# Designing an antibody Fv against a ribosomal subunit interface protein

The target is the ribosomal subunit interface protein from Candidatus Harrisonbacteria: MNISIKGTNLDLTSSIKEFIEEKIGSLHKFIGKTELEEDVKVFVEIARTTRHHAKGEVFYAEATMHMHTHTFRAEDTSEDIRVSINNVRHKLEEQIKKHRDAHLSS

The starting Fv, with VH and VL each numbered sequentially: VH: EVQLVESGGGLVQPGGSLRLSCAASGLTFSSSHMRWVRQAPGKGLEWVSLITSAGFILYADSVKGRFIISRHNSKNILYLQMNSLRAEDTAVYFCARADEYGTLDVWGQGTAVTVSA VL: DIQLTQSPSFLSASVGDRVTITCRASQGIYNFLAWYQQKPGRAPKLLIYAASSLQSGVPSRFSGSGSGTVFTLTISSLQPEDFATYYCQQYFSLLATFGQGTKLEIK

All structures and binding effects described here are computed predictions, not measurements.

1. If we change VL tyrosine 30 to methionine and VL leucine 95 to phenylalanine, binding is likely to be far poorer. In the starting design, our template, VL Tyr30 hydrogen-bonds to target Ser4 and lies against target Phe43, while VL Leu95 rests on target Thr8. Methionine lacks the hydroxyl and phenylalanine may crowd Thr8, but the candidate cannot be placed reliably enough to check either idea.

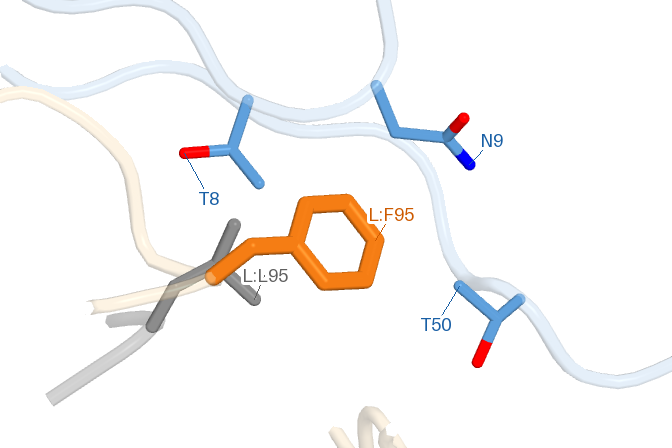
VL leucine 95 to phenylalanine, with the old side chain gray, the new one orange, and target Thr8, Asn9 and Thr50 blue. The close-ups each come from a single predicted structure, whose polar contacts are dashed; the text follows the consensus of the predictions, so the two can differ.

2. Changing VH tyrosine 101 to phenylalanine and VL leucine 94 to valine is expected to lower affinity sharply. VH Tyr101 only grazes target Thr71, whereas VL Leu94 sits against target Glu45 and Tyr60, with a backbone hydrogen bond to Glu45. No dependable complex emerges. I suspect the shorter valine loses that packing, though the two changes are not separated.

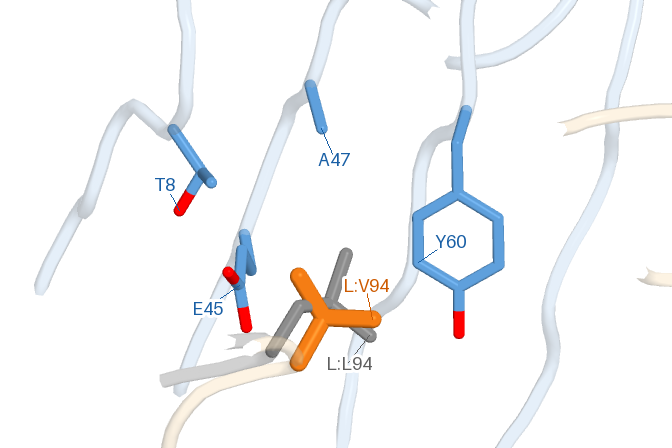
VL leucine 94 to valine, beside target Thr8, Glu45, Ala47 and Tyr60.

3. The thing to know about VL phenylalanine 32 to tyrosine, leucine 94 to serine and leucine 95 to arginine is that together they greatly weaken the predicted interaction. The original side chains cover target Phe43, Glu45, Tyr60 and Thr8. Making all three more polar plausibly spoils this packing, although the new binding geometry is too uncertain to read.

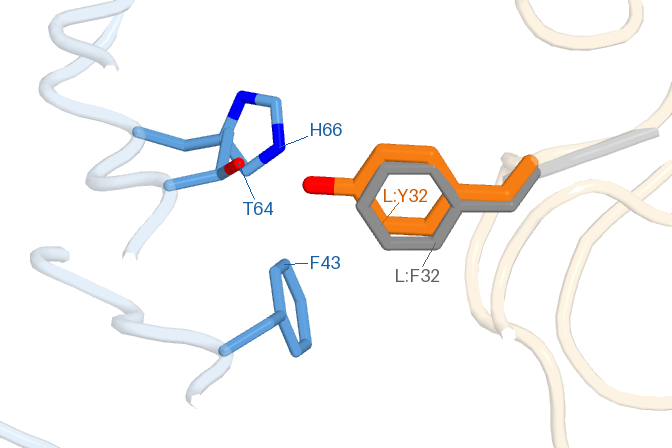
VL phenylalanine 32 to tyrosine, overlaid on the template's pose near target Phe43, Thr64 and His66.

4. For the modelled complex, VL phenylalanine 92 to leucine is an affinity-enhancing change. The phenylalanine leans on target Lys6; the leucine instead meets target Phe43 and hydrogen-bonds through its backbone to target Arg73. Its neighbour VL Phe32 trades target Phe43 for Thr71, and VH Ala54 takes over target Thr77 from VH Phe56. The smaller hydrophobic side chain seems to let the Fv settle differently on the target's strands. This becomes the template.

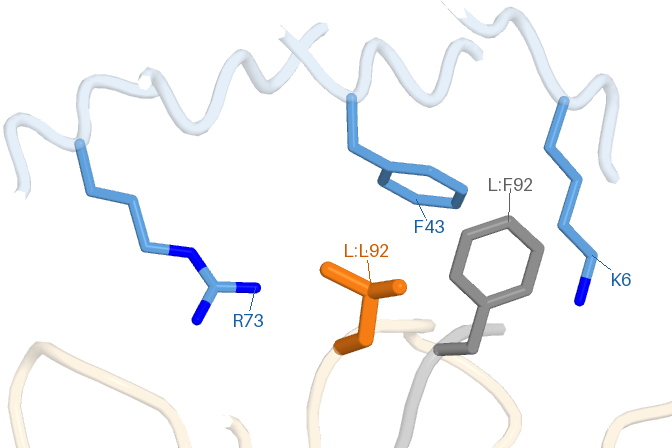
VL phenylalanine 92 to leucine, with target Lys6, Phe43 and Arg73.

5. If we change VH alanine 54 to serine, VH phenylalanine 56 to valine and VL leucine 94 to asparagine, binding is likely to be much poorer. In the template, VH Ala54 touches target Thr77, VH Phe56 spans target Ala47, Arg48, Thr49 and Tyr60, and VL Leu94 also meets Tyr60. The candidate finds no convincing fit, perhaps because both chains give up hydrophobic surface around that tyrosine.

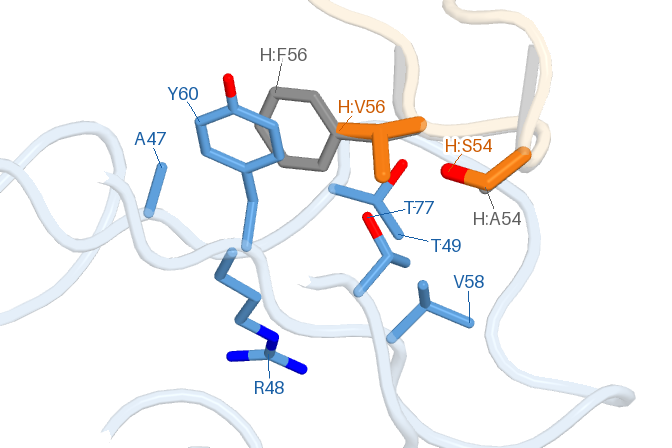
VH phenylalanine 56 to valine and alanine 54 to serine, overlaid on the template's pose near target Ala47, Thr49, Tyr60 and Thr77.

6. Changing VH leucine 58 to tyrosine and VL phenylalanine 32 to aspartate is expected to lower affinity severely. VH Leu58 contacts target Thr8, and VL Phe32 lies across target Thr64, Thr71 and Arg73. One might imagine aspartate pairing with that arginine, but there is no trustworthy model to support it. Burying a charge, or fitting a ring beside Thr8, may cost too much.

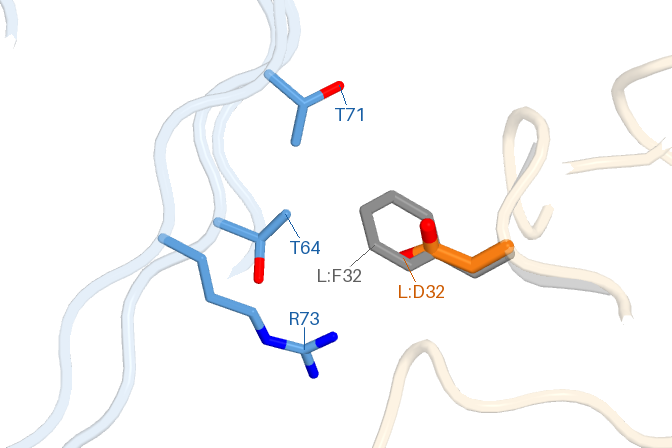
VL phenylalanine 32 to aspartate, overlaid on the template's pose near target Thr64, Thr71 and Arg73.

7. The thing to know about VH tyrosine 59 to leucine, VH tyrosine 101 to glutamate and VL leucine 92 to methionine is that they jointly weaken the predicted interaction. Yet VH Leu59 still touches target Thr50, VL Met92 still meets target Phe43, and the backbone bonds from VH 101 and VL 92 to target Arg73 survive. The contacts do not explain the loss.

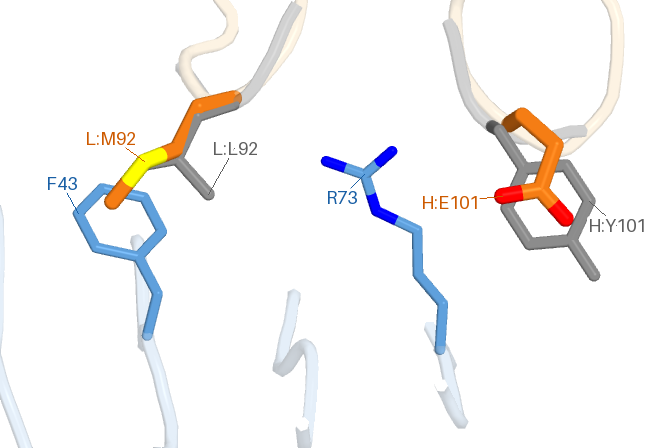
VL leucine 92 to methionine and VH tyrosine 101 to glutamate, with target Phe43 and Arg73.

8. For the modelled complex, combining VH isoleucine 57 to methionine, VH glutamate 100 to aspartate and VL leucine 92 to aspartate is strongly affinity-reducing. VH Ile57 holds target Thr49 and Thr50 through its backbone, and VH Glu100 merely brushes target Arg73. With no reliable structure to inspect, my main suspect is VL Asp92, which puts a charge where leucine covers target Phe43.

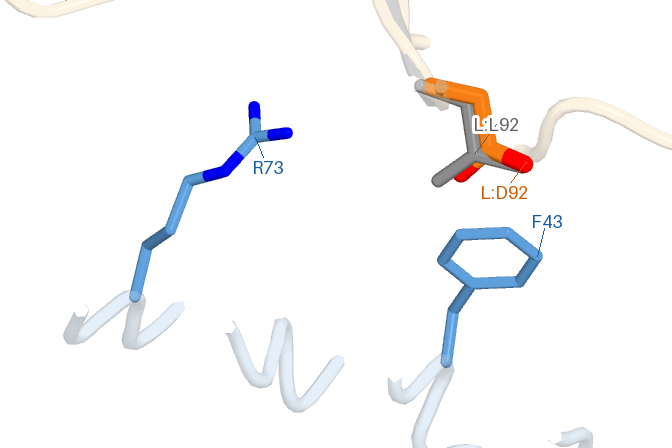
VL leucine 92 to aspartate, overlaid on the template's pose near target Phe43 and Arg73.

9. If we change VH phenylalanine 56 to leucine, VH leucine 58 to lysine and VL leucine 94 to phenylalanine, binding is likely to be far poorer. The original residues form a hydrophobic cover over target Thr8, Glu45, Ala47 to Thr49, and Tyr60. Reshaping it while adding a charge probably disrupts the fit, but the candidate's placement is unresolved.

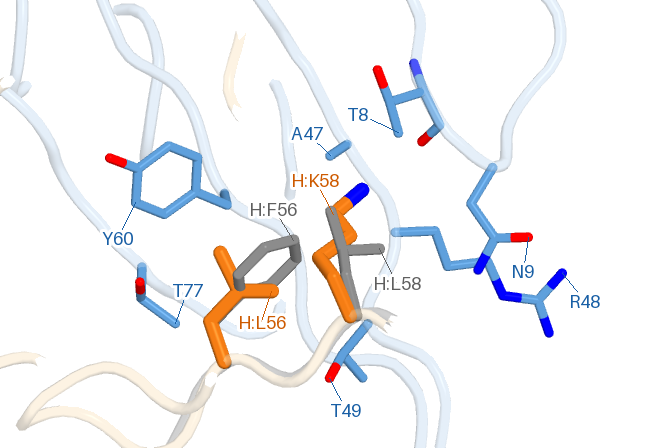
VH phenylalanine 56 to leucine and leucine 58 to lysine, overlaid on the template's pose near target Thr8, Ala47, Thr49 and Tyr60.

10. Changing VH phenylalanine 56 to isoleucine, on its own, is expected to lower affinity greatly. The ring's contacts with target Ala47, Arg48, Thr49 and Tyr60 give way to a poorly defined complex. Since isoleucine is also hydrophobic, I infer that shape matters: a flat ring can lie along this surface in a way a beta-branched side chain cannot.

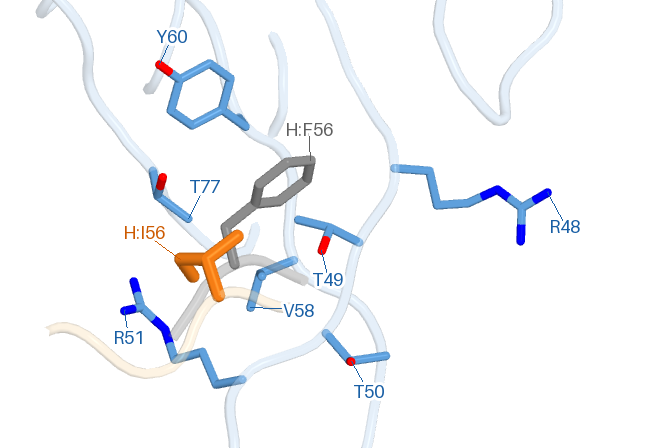
VH phenylalanine 56 to isoleucine, with target Arg48, Thr49, Tyr60 and Thr77.

11. The thing to know about VH glutamate 100 to arginine and VL tyrosine 30 to phenylalanine is that the pair strengthens the predicted interaction. Despite the charge reversal, VH 100 still only skims target Arg73. VL Phe30 keeps the tyrosine's contact with target Lys41 and adds target Phe43 and His66. Losing the hydroxyl may let the ring sit closer, though either change could contribute. Both enter the template.

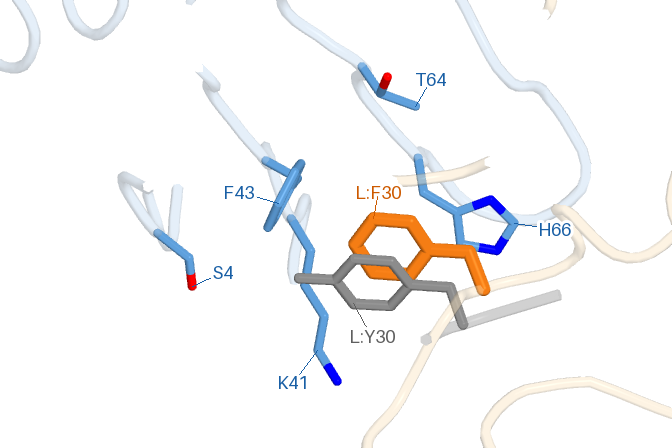
VL tyrosine 30 to phenylalanine, with target Lys41, Phe43 and His66.

12. For the modelled complex, combining VH serine 32 to asparagine, VH tyrosine 101 to asparagine and VL phenylalanine 32 to leucine is affinity-enhancing. VH 32 has no persistent target contact either way, and VH 101 keeps its backbone bond to target Arg73. VL Leu32 retains target Thr64 but releases Thr71 and Arg73, while VL Asn31 gains a hydrogen bond to target Thr71. Removing the VL ring may make room for that bond. All three are carried forward.

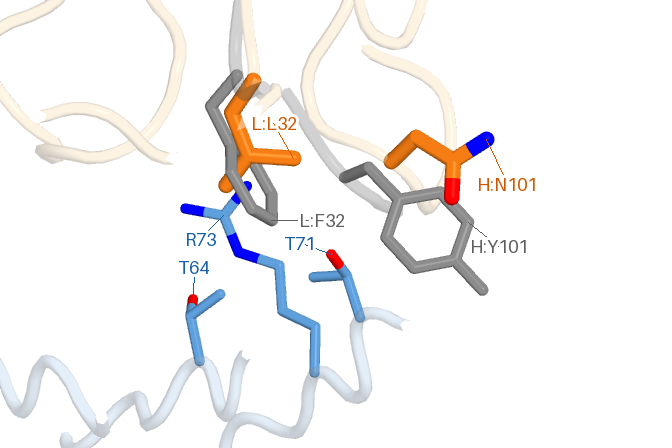
VL phenylalanine 32 to leucine and VH tyrosine 101 to asparagine, with target Thr64, Thr71 and Arg73.

13. If we change VH phenylalanine 56 to isoleucine, VH isoleucine 57 to leucine and VL leucine 94 to methionine, binding is likely to be poorer. VL Met94 preserves the leucine's contacts, but VH Ile56 exchanges target Ala47 and Arg48 for Arg51 and Thr77, and VH Leu57 picks up target His52. Meanwhile VH His33, Ala54 and Leu58 lose their packing against target Glu75, Thr77 and Thr8, respectively. CDR-H2 appears to shift toward His52 at the expense of the strands.

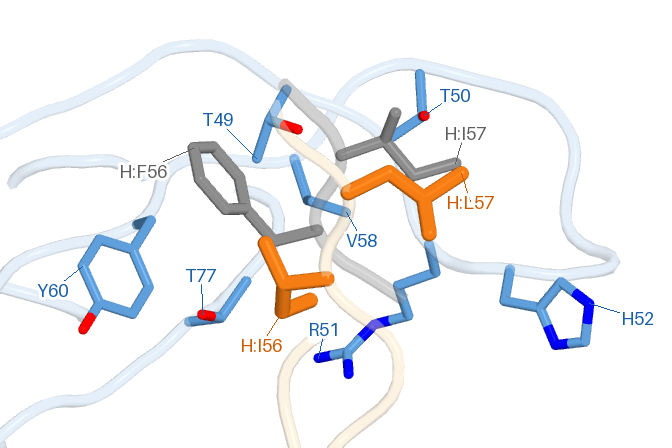
VH phenylalanine 56 to isoleucine and isoleucine 57 to leucine, with target Thr49, Arg51, His52 and Tyr60.

14. Changing VH phenylalanine 56 to tyrosine and VL leucine 95 to isoleucine is expected to lower affinity sharply. VH Tyr56 keeps target Ala47, Thr49 and Tyr60 but loses Arg48, and VL Ile95 scarcely reaches target Thr8, where the leucine rests. The added hydroxyl may be awkward to accommodate, but these small differences hardly account for so large a drop.

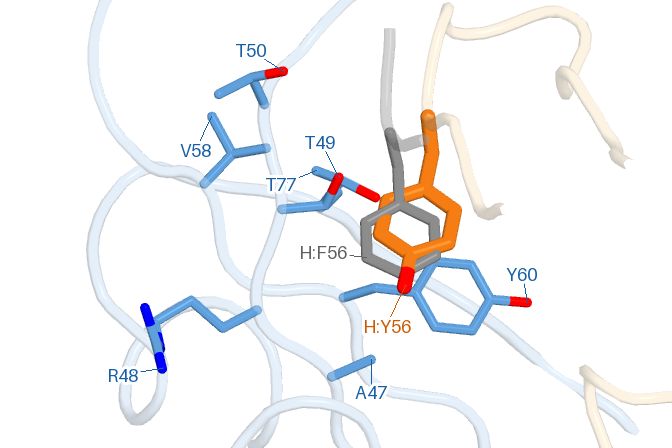
VH phenylalanine 56 to tyrosine, with target Ala47, Arg48, Thr49 and Tyr60.

15. The thing to know about VH glycine 55 to serine, VL leucine 32 to valine and VL leucine 95 to serine is that together they strengthen the predicted interaction. VH 55 stays at the fringe of target Thr49, and VL Val32 eases off target Thr64. VL Ser95 swaps packing against target Thr8 for a hydrogen bond to target Lys6. Nearby, VL Ser93 gives up bonds to target Lys6 and Glu45 to meet Phe43, and VL Phe30 adds target Val42. The smaller VL side chains may let their neighbours seat better. All three changes join the template.

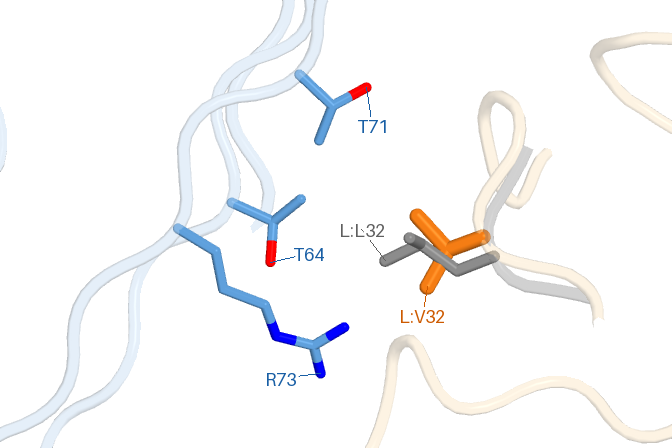
VL leucine 32 to valine, with target Thr64, Thr71 and Arg73.

16. For the modelled complex, combining VH tyrosine 59 to glutamine, VL serine 93 to asparagine and VL leucine 94 to tryptophan is strongly affinity-reducing. VH Gln59 loses the tyrosine's packing and hydrogen bond with target His52, while VL Asn93 stays on target Phe43. VL Trp94 gains hydrogen bonds to target Thr8 and Glu45 but leaves Tyr60. Its bulk may displace neighbours, since VH Leu58 loses target Thr8 and VL Ser95 loses target Lys6.

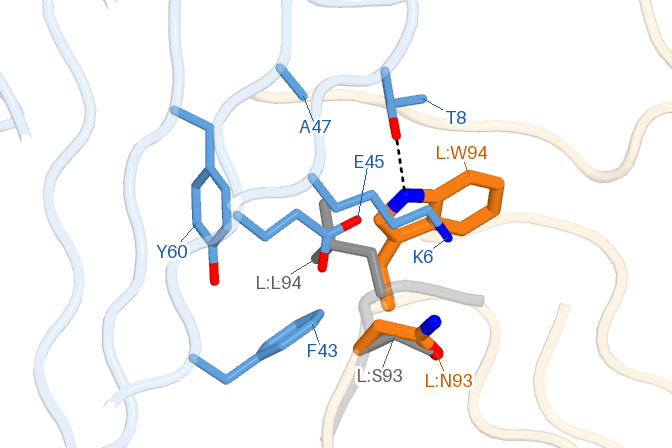
VL leucine 94 to tryptophan and serine 93 to asparagine, with target Thr8, Phe43, Glu45 and Tyr60.

17. If we change VH isoleucine 57 to leucine, VH leucine 58 to phenylalanine and VL phenylalanine 30 to tyrosine, binding is likely to be much poorer. VL Tyr30 hydrogen-bonds to the backbone of target Val42 and Phe43 but loses Thr64. VH Phe58 leaves target Thr8 for Thr49 and Tyr60, VH Leu57 adds target His52, and VH packing contacts with target Ala47, Glu75 and Thr77 disappear. As in candidate 13, new bonds apparently fail to compensate for a shifted CDR-H2.

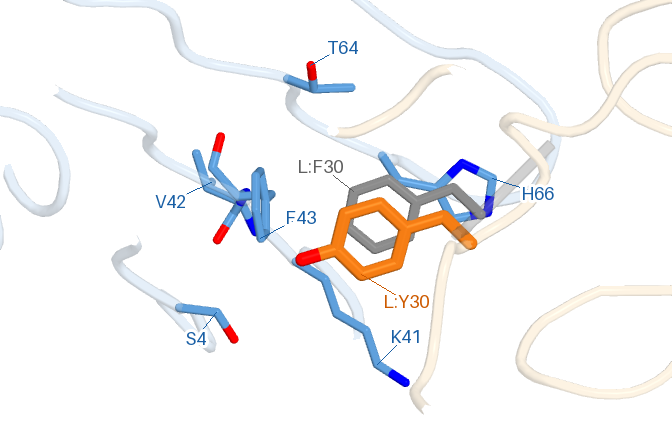
VL phenylalanine 30 to tyrosine, with target Val42, Phe43, Thr64 and His66.

The best design overall is candidate 15, predicted to bind far better than the start. It carries VH Asn32, Ser55, Arg100 and Asn101 with VL Phe30, Val32, Leu92 and Ser95: VH: EVQLVESGGGLVQPGGSLRLSCAASGLTFSSNHMRWVRQAPGKGLEWVSLITSASFILYADSVKGRFIISRHNSKNILYLQMNSLRAEDTAVYFCARADRNGTLDVWGQGTAVTVSA VL: DIQLTQSPSFLSASVGDRVTITCRASQGIFNVLAWYQQKPGRAPKLLIYAASSLQSGVPSRFSGSGSGTVFTLTISSLQPEDFATYYCQQYLSLSATFGQGTKLEIK

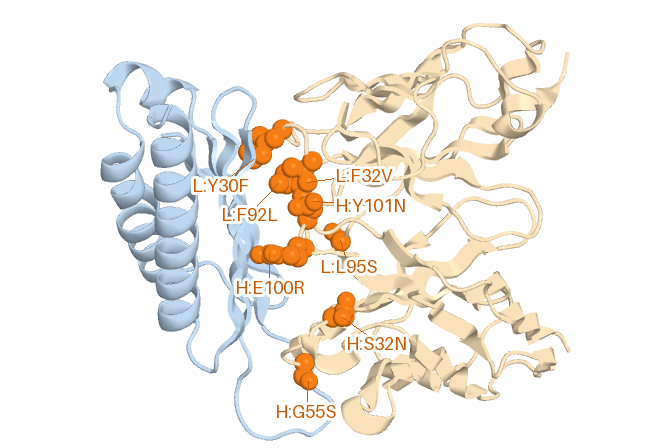
The whole final complex, with the target pale blue, the binder pale orange and side chains that differ from the start as orange spheres.

Against this target, the predictions favor closely fitted hydrophobic side chains on the strands. VH Phe56 covers target Ala47 to Thr49 and Tyr60, VL Leu94 meets target Glu45 and Tyr60, VH Leu58 rests on target Thr8, and VL Phe30 and Leu92 share target Phe43 and Thr64. Backbone hydrogen bonds secure them, from VH Ile57 to target Thr49 and Thr50 and from CDR-L3 to target Glu45 and Arg73. Hydrogen-bonding side chains complete the site: VH His33 to target Glu75, VH Tyr59 to target His52, VL Asn31 to target Thr71 and VL Ser95 to target Lys6.

Only the preferences for leucine over phenylalanine at VL 92 and phenylalanine over isoleucine at VH 56 rest on isolated changes. More tentatively, the predictions favor a small aliphatic residue at VL 32, serine at VL 95, and keeping both VH Leu58 and VL Leu94. They argue against aspartate at VL 32 or 92, and against gaining contacts around target His52 at the cost of packing on the strands.